# An antibody Fv against a polymer-forming cytoskeletal protein

The target was a polymer-forming cytoskeletal protein from Paenibacillaceae, possibly a single domain of it.

Target sequence: MNTIIINGQRITVSGNNVSIVGNCVMVDGQTVTSGLSGTVHVQFEGDLSSLRTDGNVTVHGNVHGNVDAGGSVTCEQVGQNVDAGGSVACNDVQGNVDAGGSVRCGNIQGNIDAGGSIRHQ

Starting Fv: VH: QVQLQQSGAELARPGASVKLSCKATGYTYTYYLIQWVKQRPGQGMEWIGAIDMEEGGTRYTQKFKGKATLTADKSSSTAFMQLRSLASEDSAVYYCARLLVRGREWVIDYWGQGTTLTVSS VL: QAVVTQESALTTSPGETVTLTCRSSTGAITKDNKLNWVQEKPDHLFTGLIGGTNKRIPGVPARFSGSLIGDKAALTITGAQTEDEAIYFCALRYDGNWVFGGGTKLTVL

Computed backbone of the complex, before any changes:
């Protein structure tokens, strides 16, 4: 059992793969909260294994695997790929970044394709 | 129900500048880019560049750097393209088109009606 | 610089199946090239048909399909209709830019 914080709400969960569909958040296929709107803020006790959303997300932490968003993504470290319909703002990404909008990241080990601007620091 | 409405035809003298507009109507909030394309008889279609409607980041084909300047007004959902130092080769029909990105699916779906620019002395 | 090549013209008849092709000078077309197909009708009427290689844009008739065949991209019209007479462009993404093919004029007799 682990603790996840979703928009400030503390929830006990038994997994680490987050999926956000419409206004609902699921962890390992189980709905843990609903009624959310706008950008969803996620903080997990450890690293997430994956994150998938049809909207915008801010992760206050790392994702060991992939991040797949219909909107924009803000995250710290990503261990695999980032796919976003909007912009991407992350620290380091070990895989590829594919963004419809702009990319602002630290080190990206893979390939970058952005519809907008690309910025590194 | 999304429509891209472009500004009306332009007549200009060599050396002048013109500012074309592309207004998106009939949609709710969605992350997207506006692409700009030039079409001349016998020259096919040339991609000029794109603007990220959320953050204002731009990309240009090398040929159009210094010729075209893309801007956006997010509050009115309007993209603009300024063409400077007009010459006869700038006479063309200019289109805007919407780019949506979901994951690896990059879709150019809606097109404006085009703006005809005629440059003559 | 990538050069994207299409047939300049094709002729078909109502009810027939026709395939338009799109070829890249850089090699085989893949999903990373973000293939799109666009239709131009008279008076500069542009309509997106296919995005994401093979995804029909909402409102596009089911007779239109996109695919990758060998090294090329293809637009197939199954059961062509007289209103399908138009110019068809493919668009591919290279190095953060879009490159359009020269367009194929489809005549339906």
């Amino acid at each position: 059992m682990n603790t996840i914080i979703i928009n400030g709400q503390r929830i006990t969960v038994s997994g680490n793969n987050v999926s956000i569909v419409g206004n609902c958040v699921m962890v390992d296929g189980q709905t843990v909260t609903s009624g959310l709107s706008g950008t969803v803020h996620v903080q997990f006790e450890g690293d997430l294994s994956s994150l998938r959303t049809d909207g915008n997300v801010t992760v206050h932490g790392n994702v060991h695997g992939n991040v797949d968003a219909g909107g924009s993504v803000t995250c710290e470290q990503v261990g695999q790929n980032v796919d976003a319909g909007g912009s991407v703002a992350c620290n380091d990404v070990q895989g590829n970044v594919d963004a419809g909008g702009s990319v602002r990241c630290g080190n990206i080990q893979g390939n970058i394709d952005a519809g907008g601007s690309i910025r590194h620091q | 129900q999304v429509q891209l409405q472009q500004s009306g035809a332009e007549l200009a003298r060599p050396g002048a500048s013109v500012k074309l507009s592309c207004k998106a109507t009939g949609y709710t909030y969605t992350y997207y880019l506006i692409q700009w394309v030039k079409q001349r008889p016998g020259q096919g279609m040339e991609w000029i560049g794109a603007i990220d409607m959320e953050e204002g980041g731009t990309r240009y084909t090398q040929k159009f750097k210094g010729k075209a300047t893309l801007t956006a007004d997010k509050s009115s959902s309007t993209a603009f393209m300024q063409l400077r130092s007009l010459a006869s080769e700038d006479s063309a029909v200019y289109y805007c088109a919407r780019l949506l990105v979901r994951g690896r699916e990059w879709v150019i779906d809606y097109w404006g009606q085009g703006t005809t620019l005629t440059v003559s002395s | 610089q990538a050069v994207v090549t299409q047939e300049s013209a094709l002729t078909t008849s109502p009810g027939e199946t026709v395939t338009l092709t799109c070829r890249s000078s850089t090699g085989a077309i893949t999903k990373d090239n973000k293939l799109n197909w666009v239709q131009e009708k008279p008076d500069h009427l542009f309509t997106g048909l296919i995005g994401g290689t093979n995804k029909r844009i909402p409102g596009v008739p089911a007779r239109f399909s996109g695919s990758l065949i060998g090294d090329k991209a293809a637009l197939t019209i199954t059961g062509a209709q007289t209103e399908d007479e138009a110019i068809y462009f493919c668009a591919l993404r290279y190095d953060g830019n879009w490159v359009f093919g020269g367009g194929t004029k489809l005549t339906v007799l």

The site spanned repeating strands and glycine-rich loops. The strands carried Arg52 and the aspartates Asp68, Asp83, Asp98 and Asp113, while the loops included the pairs Gly70–Gly71, Gly85–Gly86, Gly100–Gly101 and Gly115–Gly116.

All structures and binding outcomes here came from computation, not experiment. Binder residues are marked HC (heavy chain) or LC (light chain) and numbered sequentially along each chain; unmarked residues belong to the target. Each variant was built on, and compared with, the best design so far, called the reference.

## CDR-H3, CDR-L3 and CDR-H2

HC R104F + LC R93G was predicted to be damaging. Neither the starting design nor this variant settled into a reliable pose, so contacts could not explain the result, and neither replacement could be singled out.

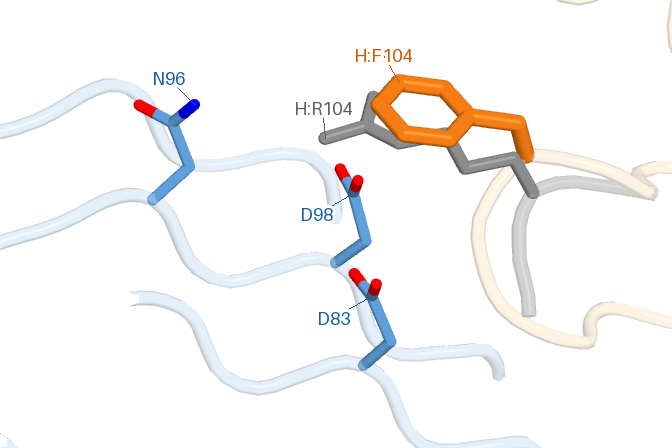
HC R104F near target Asp83, Asn96 and Asp98, with the old side chain gray, the new one orange and target residues blue. Throughout, dashed lines are the polar contacts of just the one model drawn; the text counts only contacts that most of the models share.

With HC D52N, the modelled interaction got stronger and a credible pose emerged, in which HC Asn52 hydrogen-bonded to the backbone of Gly100. An amide can donate a hydrogen bond where a carboxylate cannot, and shedding negative charge probably also suited this acidic surface. The variant became the reference.

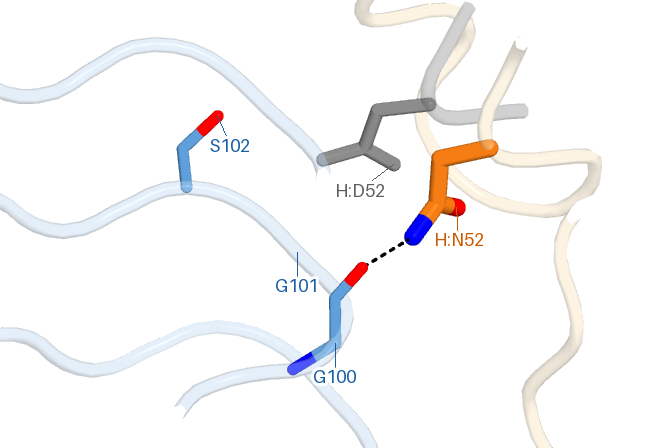
HC D52N beside target Gly100, Gly101 and Ser102.

## Around the glycine loops

HC Y31D + R102M was predicted to be severely damaging. HC Tyr31 had lain against Gly71, Gly85 and Gly86 and hydrogen-bonded to Ser72. HC Arg102, although close to the like-charged Arg52, had formed a salt bridge with Asp68, bonded to the Thr53 backbone and rested on Ala69 and Gly70. The variant had no dependable pose, and either replacement could have been responsible.

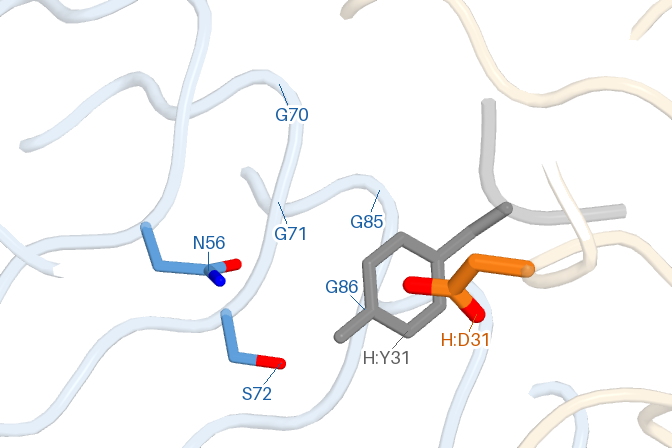
HC Y31D, laid onto the earlier pose, with target Asn56, Gly70, Gly71, Ser72, Gly85 and Gly86.

LC D32L left the modelled interaction essentially unchanged. Aspartate and leucine alike only grazed Asn111, suggesting a peripheral position. HC Arg104 picked up packing against Asp83, but the reference was kept.

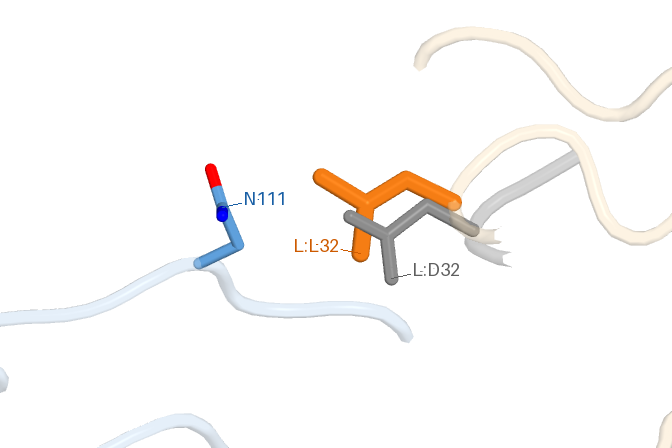
LC D32L next to target Asn111.

The modelled interaction got weaker with HC R59K. HC Arg59 had packed against Gly115 and hydrogen-bonded to the Gly116 backbone; with lysine, despite the conserved charge, the pose became uncertain.

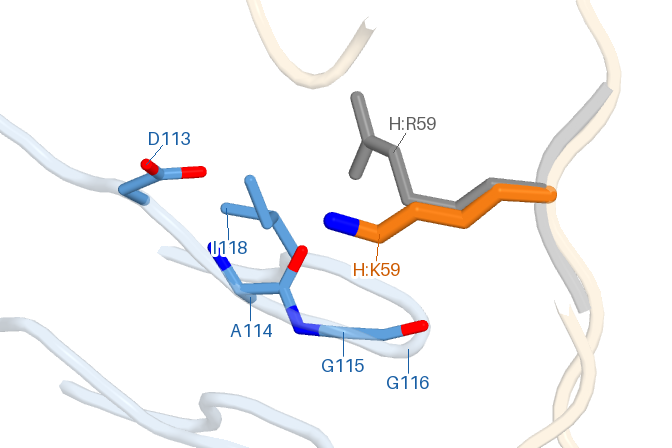
HC R59K, laid onto the earlier pose, with target Asp113 through Gly116 and Ile118.

HC R59T was predicted to be tolerated, and the reference stood. Threonine kept the Gly115 packing without the Gly116 bond. The pose shifted, bringing HC Tyr31 onto Gly55 and breaking the bond from HC Asn52 to Gly100. Positive charge thus seemed dispensable here, and the contacts did not explain why lysine fared worse.

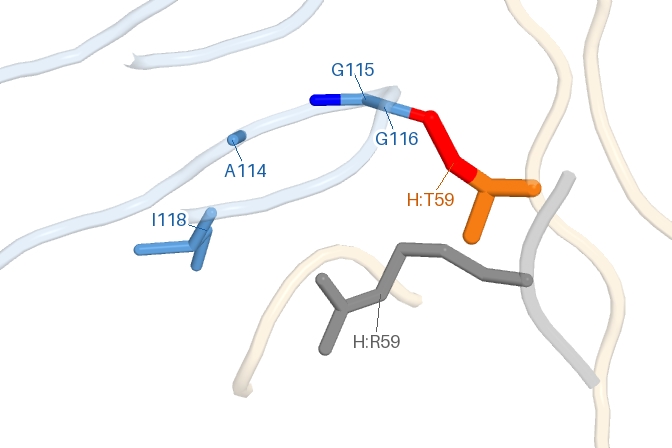
HC R59T near target Ala114, Gly115, Gly116 and Ile118.

## The charged strands

HC R102Y made the modelled interaction much weaker, leaving no reliable pose. Tyrosine could not reproduce the salt bridge to Asp68 and may have fitted poorly where arginine had reached Thr53, Ala69 and Gly70. With the earlier methionine variant, this suggested a need for a long, positive side chain.

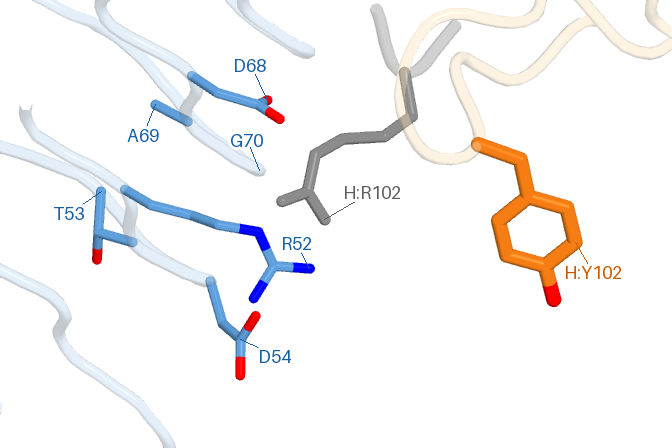
HC R102Y, laid onto the earlier pose, with target Arg52 through Asp54 and Asp68 through Gly70.

Next door, HC G103D was predicted to be advantageous. The glycine had only brushed Asp83 and Asp98. Aspartate formed a salt bridge with Arg52, its backbone hydrogen-bonded to Asp68, and HC Arg104 came to rest on Asp83. Pairing with Arg52 apparently outweighed having a carboxylate close to Asp68. This replacement was carried forward.

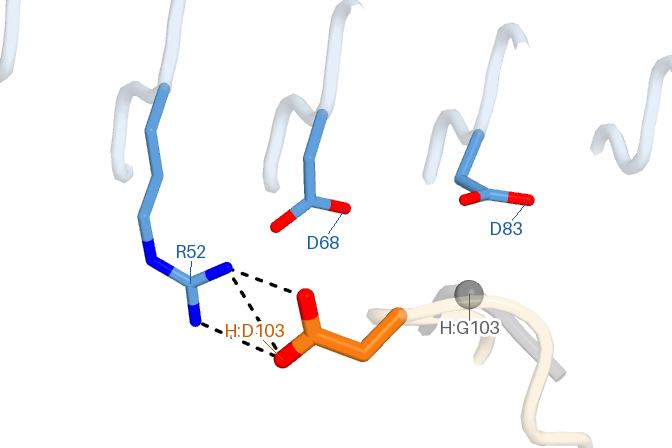
HC G103D among target Arg52, Asp68 and Asp83.

HC G57S + LC K34R strengthened the modelled interaction, and both entered the reference. HC Ser57 lightly touched Gly101 and Gly116, where glycine had made no lasting contact, and HC Glu55 gained a hydrogen bond to Ser102. LC Lys34 had paired with Asp98 alone, whereas arginine's broad guanidinium bridged Asp98 and Asp113. That was a plausible source of the gain, but neither replacement was tested alone.

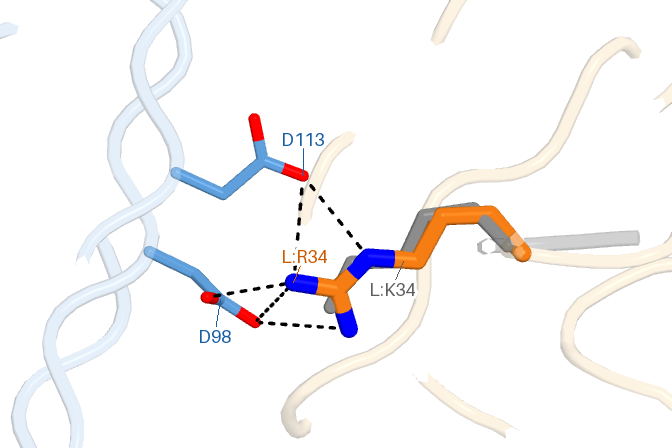
LC K34R with target Asp98 and Asp113.

LC R34G was predicted to be highly damaging. Removing the side chain removed the salt bridges to Asp98 and Asp113, and the pose was no longer trustworthy. A positive charge here probably helped anchor the light chain.

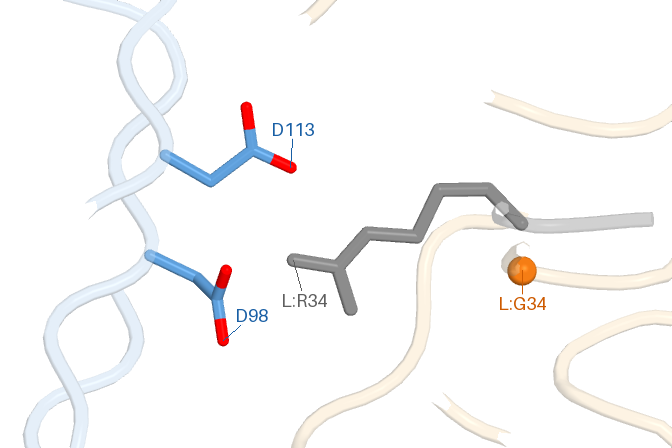
LC R34G with target Asp98 and Asp113.

For LC R93K, the modelled interaction got weaker. Lysine preserved the salt bridge with Asp113 but lost arginine's packing on that residue and its hydrogen bond to the Ala114 backbone. Charge alone seemed insufficient: the flat guanidinium offered more surface and more donors.

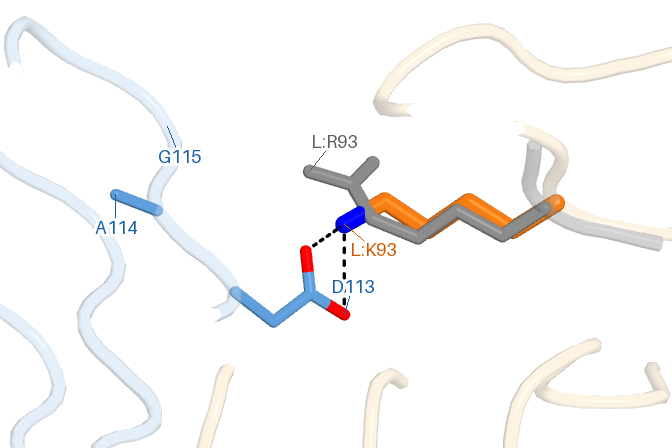
LC R93K beside target Asp113, Ala114 and Gly115.

## CDR-H2 and CDR-H1 along the loops

HC E55Y was predicted to be strongly damaging. HC Glu55 had packed on Gly101 and hydrogen-bonded to both the side chain and backbone of Ser102. No convincing pose remained with tyrosine, whose ring was probably a poor substitute for a flexible hydrogen-bond acceptor.

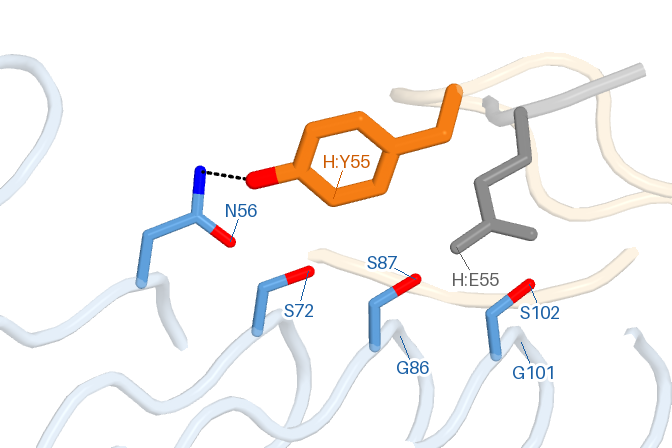
HC E55Y with target Asn56, Ser72, Gly86, Ser87, Gly101 and Ser102.

HC L33F also left the modelled interaction far weaker. Leucine had sat against Gly100, and with phenylalanine the pose could not be established. The larger, rigid ring may have held the loop away from the antibody.

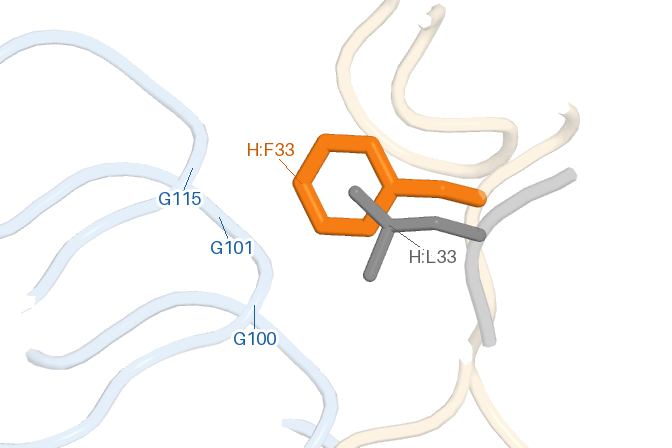
HC L33F near target Gly100, Gly101 and Gly115.

HC S57D was predicted to be tolerated, with no net gain, and was not kept. Where serine had skimmed Gly101 and Gly116, aspartate hydrogen-bonded to Ser87 and Ser102, including the latter's backbone. HC Glu55, however, left Gly101 and Ser102 for Ser72, Gly86 and the Ser87 backbone. One carboxylate seemed largely to have taken over the other's job.

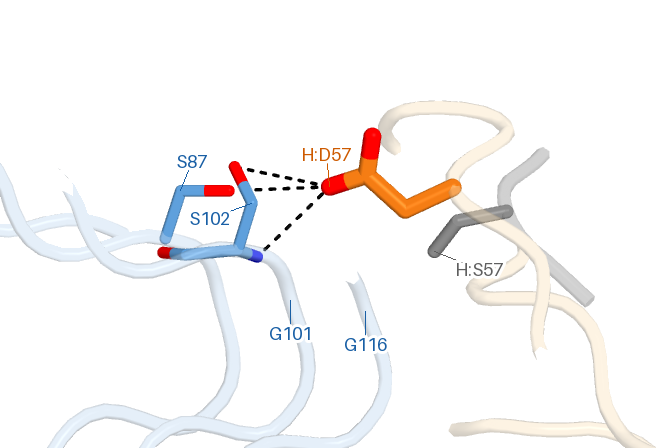
HC S57D with target Ser87, Gly101, Ser102 and Gly116.

With HC L33A, the modelled interaction got stronger, and the reference was updated. Alanine gave up leucine's packing on Gly100 and made no persistent contact. HC Tyr31 gained packing on Gly55 while losing its Asn56 hydrogen bond and Gly85 packing. These contacts did not account for the gain, but alongside the phenylalanine result it suggested that less bulk let the loop seat more comfortably.

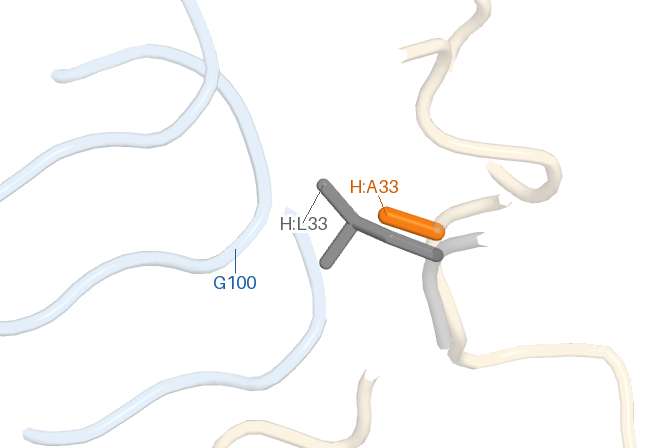
HC L33A beside target Gly100.

HC Y29V was predicted to be damaging. The tyrosine had made only glancing contact with Asp54 and Gly70, and valine made none that persisted. HC Val101 gained packing on Asp98 and the HC Asp103 backbone bonded to Asp68, but HC Asn52 lost its bonds to the Gly85 and Gly100 backbones, and HC Glu55 its packing on Ser87. The ring may have acted indirectly, supporting the arrangement of the binding loops.

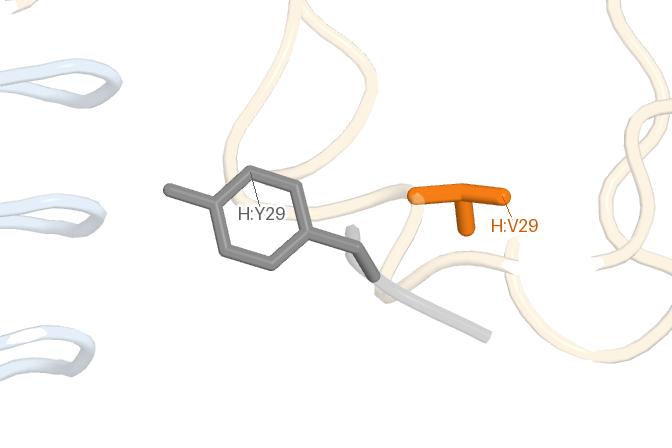
HC Y29V, with the old binder laid onto the new pose and no target residue close enough to draw.

## What the target wants from a binder

The best design carried HC L33A + D52N + G57S + G103D and LC K34R. Its modelled interaction was far stronger than that of the starting design, and its interface was predicted with confidence.

Final Fv: VH: QVQLQQSGAELARPGASVKLSCKATGYTYTYYAIQWVKQRPGQGMEWIGAINMEEGSTRYTQKFKGKATLTADKSSSTAFMQLRSLASEDSAVYYCARLLVRDREWVIDYWGQGTTLTVSS VL: QAVVTQESALTTSPGETVTLTCRSSTGAITKDNRLNWVQEKPDHLFTGLIGGTNKRIPGVPARFSGSLIGDKAALTITGAQTEDEAIYFCALRYDGNWVFGGGTKLTVL

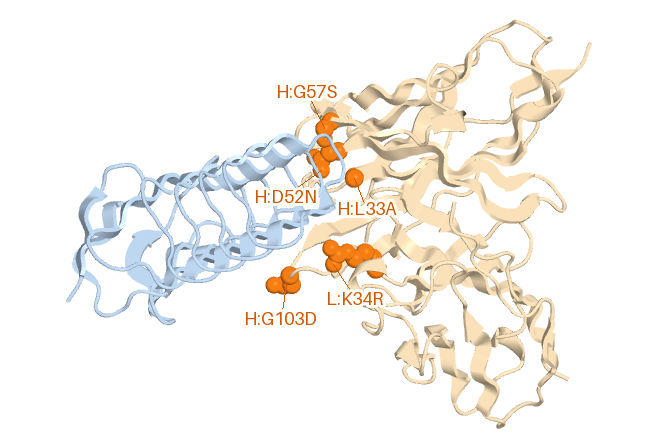
The final complex, with the target pale blue, the binder pale orange and side chains differing from the start as orange spheres.

Along the aspartates, the predictions favored arginine: HC Arg102 paired with Asp54 and Asp68, LC Arg34 with Asp98 and Asp113, and LC Arg93 with Asp113. HC Asp103 supplied the opposite charge for Arg52. HC Arg104 paired with Asp98, and HC Trp106 bonded to Asp98 while covering Ala99, Asp113 and Ala114, although neither residue was varied alone.

Over the glycine loops, the predictions favored hydrogen bonds to exposed backbone, from a neutral amide at HC position 52 and a glutamate at HC 55, together with a small side chain at HC 33. HC Tyr31 lay across Gly55, Asn56, Gly70 and Gly71, and HC Tyr29 appeared worth keeping despite its marginal contact. There was some latitude at LC 32, HC 57 and HC 59.

The predictions argued against aromatic rings at HC 33, 55 and 102, against stripping the side chain from LC 34, and against treating lysine as equivalent to arginine at HC 59 or LC 93.